# Antibody Fv mutations against Immunity protein 32

The target was bacterial Immunity protein 32.

Target sequence: MILTVELEKAEHPGVALCFDREGLDLLIAKLETLRNRPDHMHLMTPSWAGDALNEEKEGGERYEIVKSLRLVRVP

Starting Fv, numbered sequentially along each chain: VH: QVQLVQSGAEVKKPGASVKVSCKGSGYTFTKFFIHWVRQAPGQRLEWIGEILPFDADTKYNQKFKGRVTLTVDISASTAYMELSSLRSEDTAVYYCARDGPGIPADIWGQGTLVTVSS VL: DVVMTQSPLSLPVTPGEPASISCRSSQSLQFSEDENFLNWYLQKPGQSPQLLIYGASNRASGVPDRFSGSGSGTDFTLKISRVEAEDVGVYYCMQGLKIPFTFGQGTKVEIK

Predicted starting complex, target first:
């Protein structure tokens, strides 16, 4: 399974979400639960005691791994 | 047809453990939370916890912290609730229920009576 | 924990007449202007609970239109416009906003 959050090292940095099919399905499952009720869903790398995000980046040298993604449904 | 089918009644002694199963069919099992809820005789319903089968993301009622473990077997489309260190006050009917699309806890299992007696 | 309080706890009714059940929460269940995380369940004798109303006012699939839910914030009401014999059982409100999710005491509806 591949699911990463990566920050572009640039003057105007972007964020990339990188996933294979299984990683995509995990992300969709998390988002679907937020349809049913508000919550703060935390996806983290192993170095942050999580198992939903990978530590190894998919992007090249101009990208860095982001270790935590928080999905939040606001009012 | 969406269905949750639970394992049969259990009789246990104080201090033992019980493991109740809940098999889902007719929907994408991994996509929605499975909740566990119990009802002691003549008492209100009490939420135990929830698990998202996709990644086993789990939340518990703190009342049961340390005694309850929720697990899933995705290949069998089955959720499990294990309650340890049983006491007589744990005698109840235990239900599983699933969330649906935009609809919380819309389908319930038939319930599993767990009796704890010495 | 959010405490859910139902009234009345026992409700004997005559068939064909209306019934009303109140549910109050110790904390607001309103997440946004039109979202309230309050559900109603019916547990008929010898059966598991079945969902009647979710989000305070939305009828679940297959639920007759004689059932309606209303309210917001901390005060909610379930109404049955004309009670039928098949409506007997225990009605529970449930809050689904804050873990642990909690239920009211139940309201036993029976034919008198």
């Amino acid at each position: 399974m591949i699911l990463t959050v990566e920050l572009e090292k640039a003057e105007h940095p972007g964020v990339a979400l990188c996933f294979d099919r299984e990683g995509l399905d995990l992300l969709i499952a998390k988002l679907e639960t937020l349809r049913n009720r508000p919550d703060h869903m935390h996806l983290m790398t192993p170095s942050w005691a999580g198992d939903a995000l990978n530590e190894e980046k998919e992007g090249g040298e101009r990208y860095e791994i982001v270790k935590s993604l928080r999905l939040v449904r606001v009012p | 047809q969406v269905q949750l089918v639970q394992s049969g009644a259990e009789v246990k002694k104080p201090g033992a453990s019980v493991k109740v199963s809940c098999k889902g069919s007719g929907y994408t099992f991994t996509k929605f939370f499975i909740h566990w809820v119990r009802q002691a005789p003549g008492q209100r319903l009490e939420w135990i916890g929830e698990i998202l089968p996709f990644d086993a993301d789990t939340k518990y009622n703190q009342k049961f912290k340390g005694r309850v473990t929720l697990t899933v077997d995705i290949s069998a489309s089955t959720a499990y609730m294990e309650l340890s260190s049983l006491r007589s006050e744990d005698t109840a009917v235990y239900y599983c229920a699933r969330d649906g699309p935009g609809i919380p806890a819309d389908i319930w299992g038939q319930g599993t009576l767990v009796t704890v007696s010495s | 924990d959010v405490v859910m309080t139902q009234s009345p706890l026992s409700l004997p009714v005559t068939p064909g007449e209306p019934a009303s059940i109140s549910c109050r929460s110790s904390q607001s269940l309103q997440f946004s202007e039109d979202e309230n995380f309050l559900n109603w369940y019916l547990q008929k004798p010898g059966q598991s609970p079945q969902l009647l109303i979710y989000g305070a006012s939305n009828r679940a699939s297959g639920v007759p239109d004689r059932f309606s839910g209303s309210g917001s914030g901390t005060d909610f009401t379930l109404k049955i416009s004309r009670v039928e014999a098949e409506d007997v059982g225990v009605y529970y409100c449930m809050q689904g906003l804050k873990i642990p999710f909690t239920f009211g005491q139940g309201t036993k509806v029976e034919i008198k």

Every structure and binding effect described here was predicted by computation, not measured.

## Step 1

VH D55W with VH I103S ranked worse than the starting design, which remained the current lead. The mutations put a bulky aromatic in place of an acid in CDR-H2 and a small polar residue in place of a hydrophobic one in CDR-H3. Neither design could be placed reliably on the target, so contacts could not explain the result.

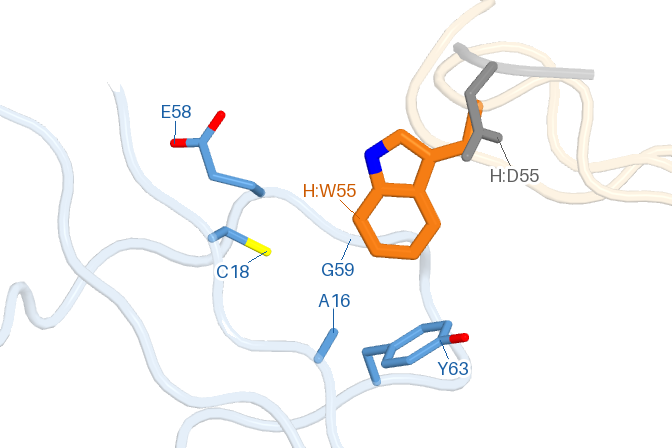
VH D55W near target A16, C18, E58, G59 and Y63, with the old binder laid onto the new pose (old side chain gray, new one orange, target residues blue). Here and below, any dashes link polar atoms that lie close in one sampled model; a bond that most other predictions lack is treated as absent in the text.

## Step 2

The predicted effect of VH D99K and VH I103Y was negative. These reversed a charge and added an aromatic ring in CDR-H3, but the pose stayed uncertain and offered no structural explanation.

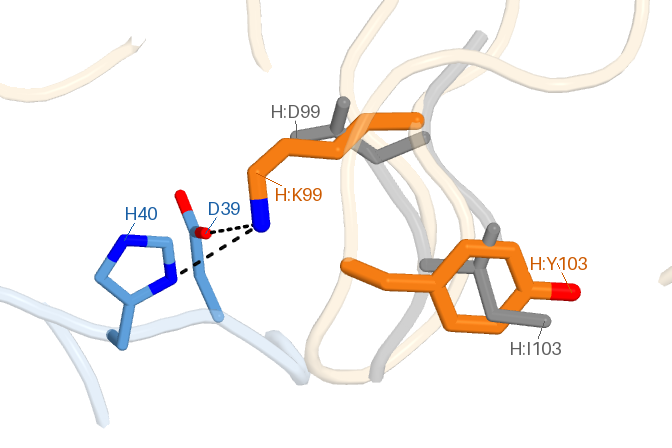
VH D99K and VH I103Y near target D39 and H40, with the old binder laid onto the new pose.

## Step 3

VH H35E plus VL F31M underperformed the starting design in silico. CDR-H1 gained an acid, and CDR-L1 traded a ring for a flexible side chain. Again there were no trustworthy contacts to compare.

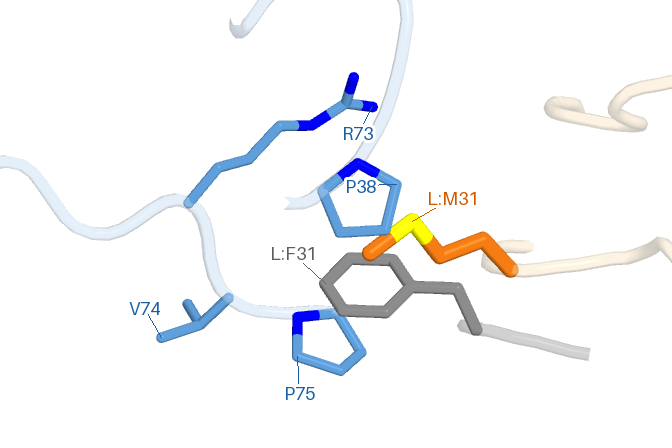
VL F31M with target P38, R73, V74 and P75.

## Step 4

VH F33L and VL I99L together ranked far better, and this variant became the current lead. The Fv now had a well-defined pose, with VH L33 in CDR-H1 resting against T33 on a target helix and VL L99 in CDR-L3 against R37 in the following target loop.

Leucine is smaller than phenylalanine and branches farther from the backbone than isoleucine, so a closer match in shape was a plausible reason. The gain could not be assigned to either mutation alone.

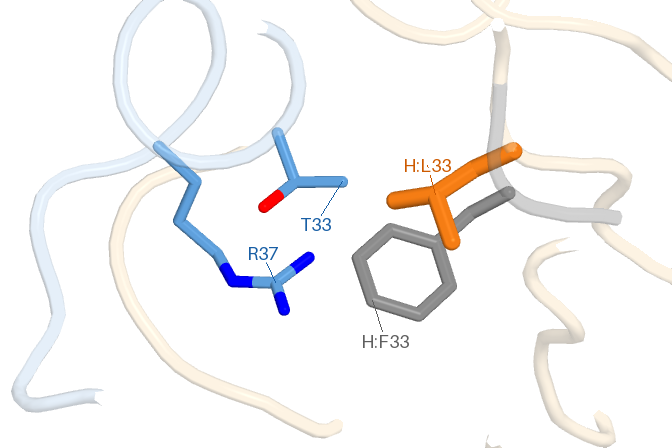
VH F33L with target T33 and R37.

## Step 5

VH D55N with VL F31L had a strongly negative predicted effect. In the current lead, VH D55 touched target L26 and formed a salt bridge with target K30, while VL F31 lay across target loop residues P38, R73, V74 and P75. The variant had no reliable pose. Asparagine lacks the charge for that bridge and leucine offers less flat surface than phenylalanine, so either could have contributed.

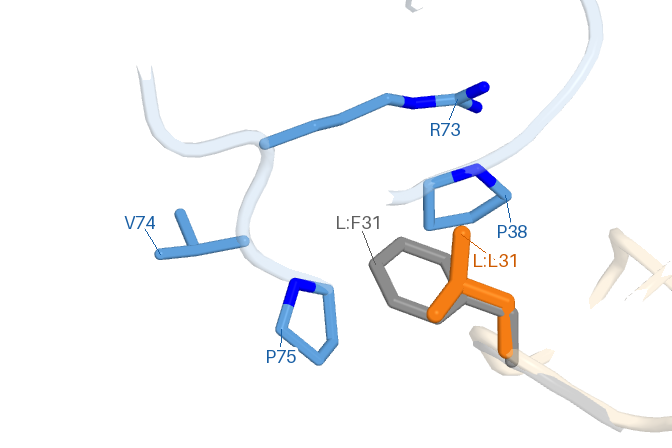
VL F31L with target P38, R73, V74 and P75, the variant laid onto the earlier design's pose.

## Step 6

Combining VH L52W and VL E35V gave a design that ranked far worse. VH L52 had sat against A29, K30 and T33 on the target helix, and VL E35 had formed a salt bridge with target R73. After mutation, the placement became uncertain. Tryptophan may have crowded the helix, and valine had no charge to offer the arginine.

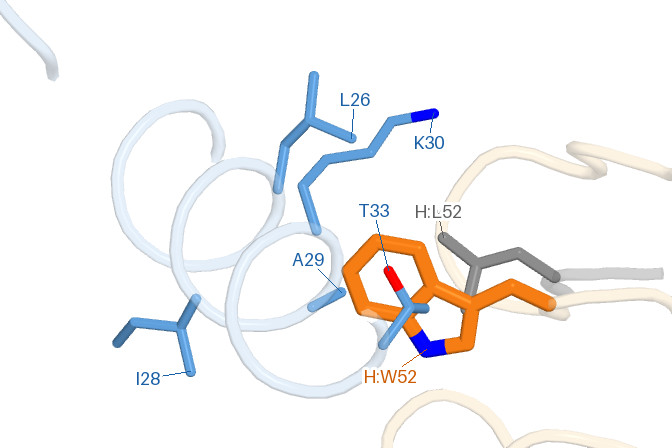
VH L52W with target L26, I28, A29, K30 and T33, the variant laid onto the earlier design's pose.

## Step 7

VH L33R with VH P104G underperformed by a wide margin in silico. VH R33 kept the contact with target T33 and added a hydrogen bond to it, but brought a positive charge close to target R37. VH G104, like the proline, only grazed target N36.

Elsewhere, VH L52 lost target T33, while target R37 gained contact with VL F37 and was no longer near the like-charged VH K59. Repulsion from the new arginine, or a floppier CDR-H3, may have outweighed the gains.

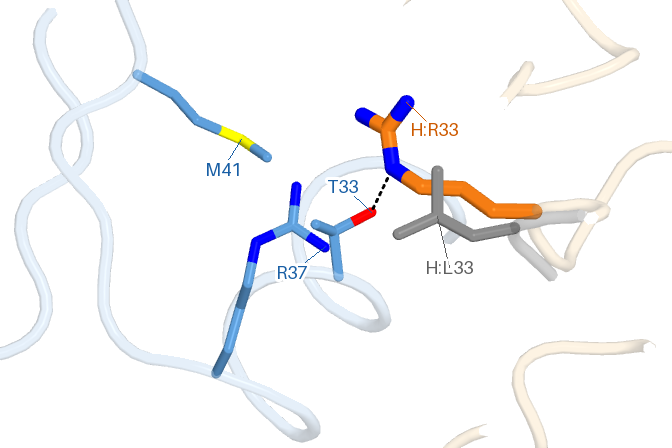
VH L33R with target T33, R37 and M41.

## Step 8

VH P101K paired with the reversion VL L99I ranked worse. VH P101 had only skimmed target E32, R35 and N36, whereas the lysine settled against E32 without forming a salt bridge. VL I99 made weaker contact with target R37 than leucine had, although VL F37 now reached that arginine.

VH F32, F54 and D99 also lost their packing against target E32, E22 and N36, respectively. The local gain seemed to come at the cost of fit along the helix.

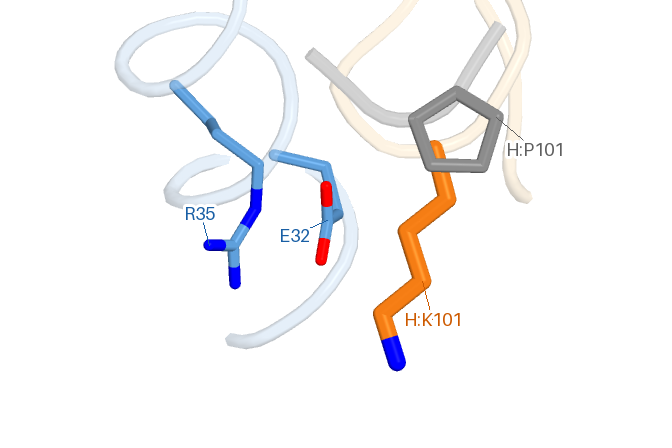
VH P101K with target E32 and R35.

## Step 9

For VH D55Q and VL E35D, the predicted effect was strongly negative. The original acids had formed salt bridges with target K30 and R73, respectively, and the variant could not be positioned with confidence. Glutamine removed one charge, while aspartate kept the other on a shorter side chain. Reach may therefore have mattered as well as charge, though this pair could not separate them.

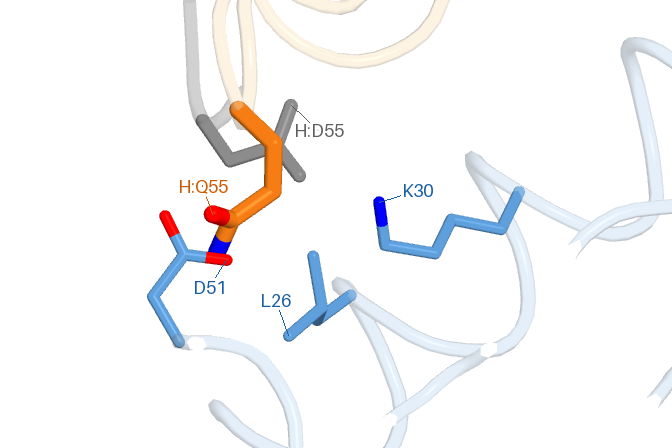
VH D55Q with target L26, K30 and D51.

## Step 10

VH F54I and VH D99N outperformed the current lead in silico, and both were carried forward. VH I54 retained the phenylalanine's contacts with target D25 and L26 but gave up E22. VH N99 stayed against target N36 without the hydrogen bond that aspartate had made, and VH L52 lost target T33.

These losses did not explain the improvement. One possibility was that a neutral amide cost less to bury beside target N36 than a charged carboxylate.

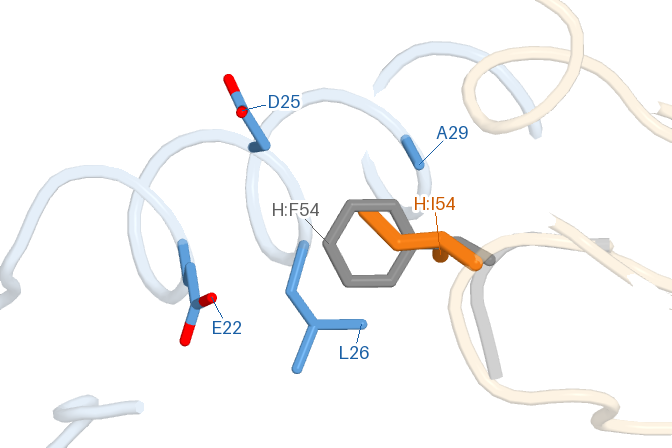
VH F54I with target E22, D25, L26 and A29.

## Step 11

The predicted effect of VL F37Y with VL F101M was positive, making this variant the current lead. VL Y37 preserved the ring's contact with target P38 and added a hydrogen bond to target R73. VL F101 had lain against target R37, whereas methionine found no consistent partner.

The tyrosine hydroxyl was an appealing explanation, since it could add a polar interaction without sacrificing packing, but that mutation was not tested alone.

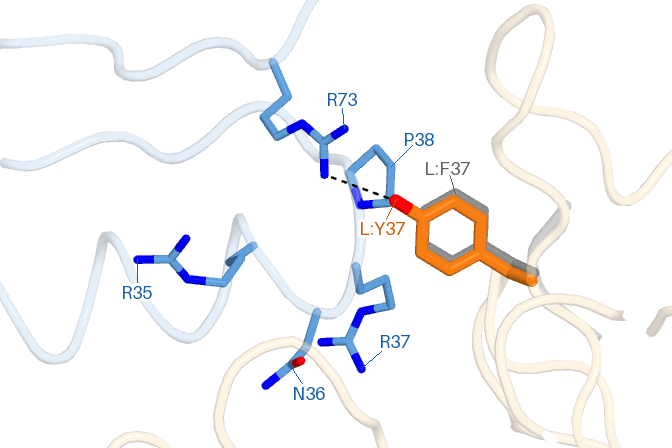
VL F37Y with target R35, N36, R37, P38 and R73.

## Step 12

VL F31Q plus VL L97W ranked far worse than the current lead. VL Q31 still touched target P38 and P75, but replaced the ring's packing against target R73 and V74 with hydrogen bonds to R73 and the V74 backbone. VL W97 met target P38, as leucine had. Nearby, VL Y37 gained target R37 and VL S32 lost target P75.

Polar groups must shed water to bond at an interface, so the new bonds may not have repaid the lost aromatic surface. The bulk of tryptophan was another possible cost.

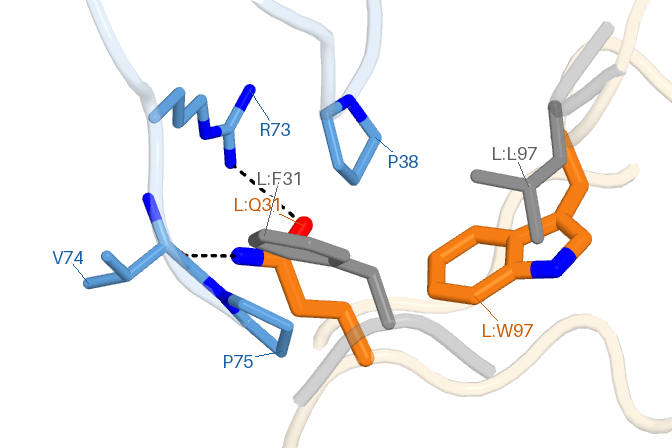
VL F31Q and VL L97W with target P38, R73, V74 and P75.

## Step 13

With VH G102Y and VL F31W, the design underperformed heavily in silico. VH Y102 kept its backbone hydrogen bond to target N36 and added contact with target R35. VL W31 covered target P38, V74 and P75 but no longer R73.

VH L52 regained target T33, while VH K31 lost target I28 and VH P104 lost target N36. The larger side chains may have nudged the Fv away from its earlier fit.

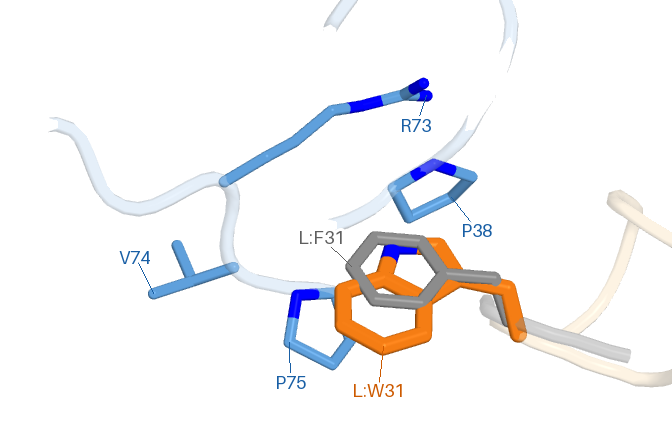
VL F31W with target P38, R73, V74 and P75.

## Step 14

VH I103H with VL L97V produced a large negative predicted effect. The backbone of VH residue 103 still hydrogen-bonded to target N36, and VL residue 97 still touched target P38, so the contacts did not account for the drop. A change in the loops' internal packing was conceivable.

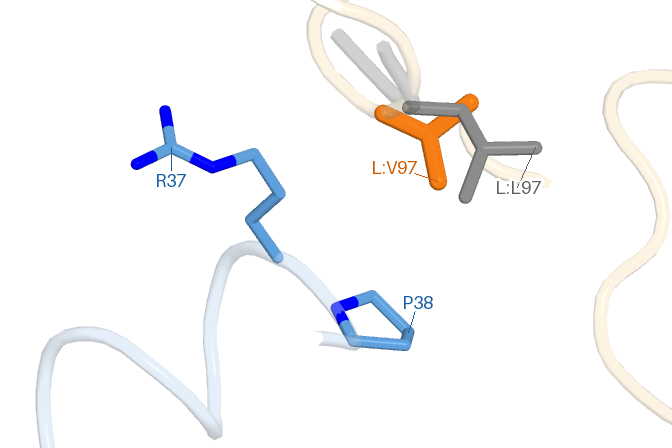
VL L97V with target R37 and P38.

## Step 15

The variant carrying VH K31M and VL G96R ranked far worse. Methionine extended the lysine's contact with target I28 to D25 and A29. VL G96 had only brushed target R37, while arginine hydrogen-bonded to the backbone of target N36.

VH L52 picked up target T33, but VH I54 lost a contact with target A29. Target N36 also lost both its packing with VH N99 and its hydrogen bond with the VH G102 backbone, suggesting that the arginine disturbed CDR-H3.

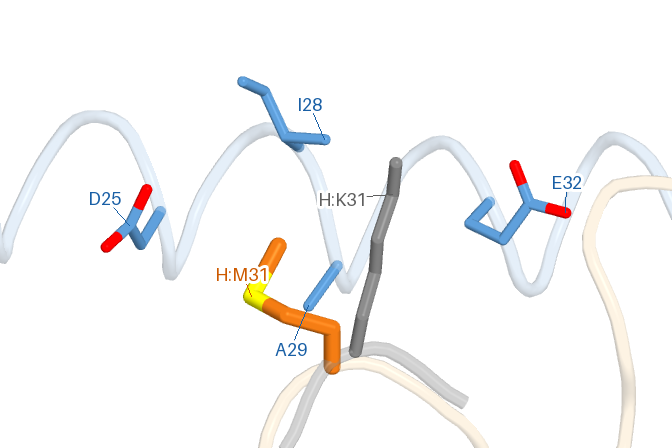
VH K31M with target D25, I28, A29 and E32.

## Step 16

VH K31R and VL G96S had an essentially neutral predicted effect and were not kept. VH R31 retained target I28 and also reached E32, while VL S96 lightly touched target N36 as well as R37. VH L52 gained target T33, and VH P104 lost target N36. Unlike in step 15, the CDR-H3 backbone hydrogen bonds survived, which may explain why these milder mutations were tolerated.

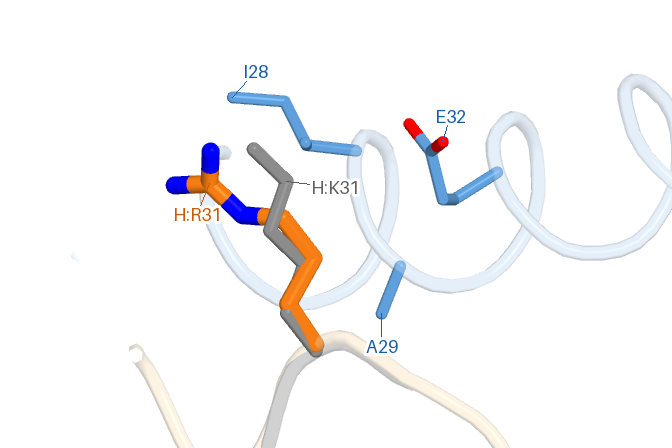
VH K31R with target I28, A29 and E32.

## Step 17

VH E50D together with VH G100H underperformed sharply in silico. Shortening VH E50 removed its salt bridge with target R37 and left no stable contact. VH H100 kept the glycine's backbone hydrogen bond to target N36, but the one from VH I103 disappeared.

VH K31 and F32 also lost target I28 and E32, while VH L52 and P101 gained target T33 and E32, respectively. An acid too short to reach and a crowded CDR-H3 were both plausible causes.

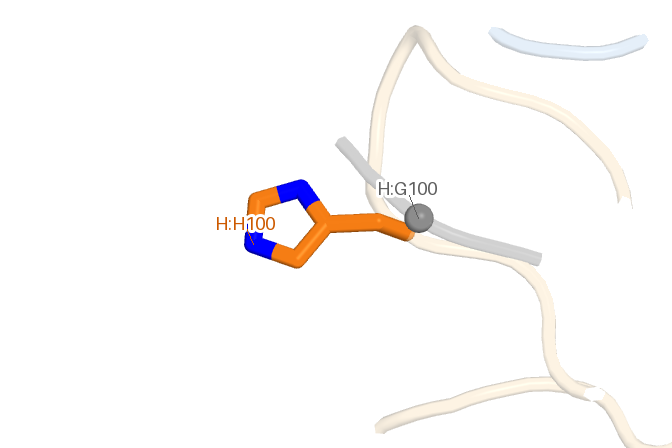
VH G100H, with no target residue close enough to be drawn.

## Step 18

VL E35Y with VL Y37T ranked far worse. In the current lead, both positions engaged target R73, VL E35 by a salt bridge and VL Y37 by a hydrogen bond, and the tyrosine also lay against target P38. The variant had no dependable pose, perhaps because the charge at one position and the ring at the other were removed together.

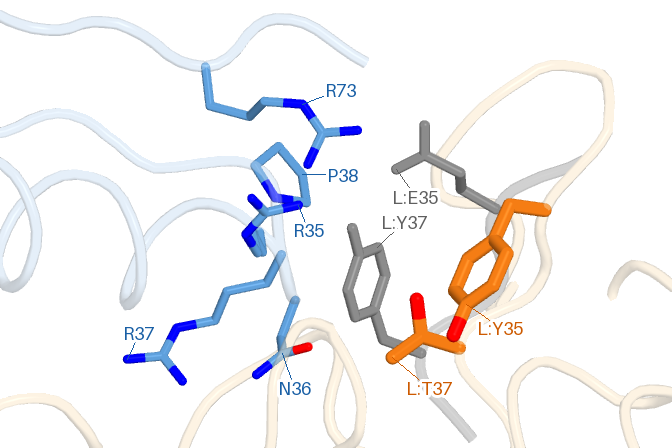
VL Y37T and VL E35Y with target R35, N36, R37, P38 and R73.

## The resulting design

The best design was the one from step 11, carrying VH F33L, F54I and D99N and VL F37Y, I99L and F101M. It ranked far better than the start and had a confidently predicted interface.

Final sequence: VH: QVQLVQSGAEVKKPGASVKVSCKGSGYTFTKFLIHWVRQAPGQRLEWIGEILPIDADTKYNQKFKGRVTLTVDISASTAYMELSSLRSEDTAVYYCARNGPGIPADIWGQGTLVTVSS VL: DVVMTQSPLSLPVTPGEPASISCRSSQSLQFSEDENYLNWYLQKPGQSPQLLIYGASNRASGVPDRFSGSGSGTDFTLKISRVEAEDVGVYYCMQGLKLPMTFGQGTKVEIK

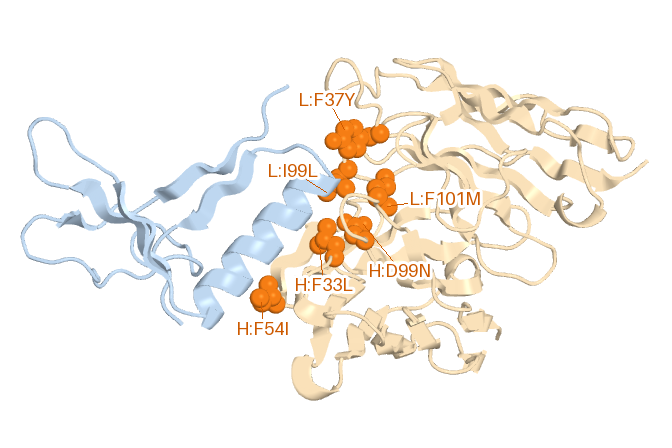
The whole final complex, with the target pale blue, the binder pale orange and side chains that differ from the start as orange spheres.

## What this target wants from a binder

Because mutations came in pairs, preferences at single positions are inferences. Along the target helix from D25 to T33, the predictions favored medium-sized aliphatic side chains at VH L33, L52 and I54, flanked by VH K31 and F32. Around target N36, they favored a neutral VH N99 and a CDR-H3 able to offer backbone hydrogen bonds from VH G100, G102 and I103, with VH P104 alongside.

The target's basic residues were best met by acids of suitable length: VH D55 and D57 for K30, VH E50 for R37, and VL E35 for R73. On the target loops, the predictions favored phenylalanine at VL 31 across P38 and R73 to P75, tyrosine at VL 37 for P38 and R73, and leucines at VL 97 and 99 against P38 and R37.

The predictions disfavored variants that neutralized or shortened the salt-bridging acids, placed arginine at VH 33 near target R37, or replaced VL F31 or VH I103. The same held for large side chains at VH 52, 100 and 102 or VL 96 and 97. Extra contacts or hydrogen bonds were no guarantee of better predicted binding, especially when existing interactions were lost along the way.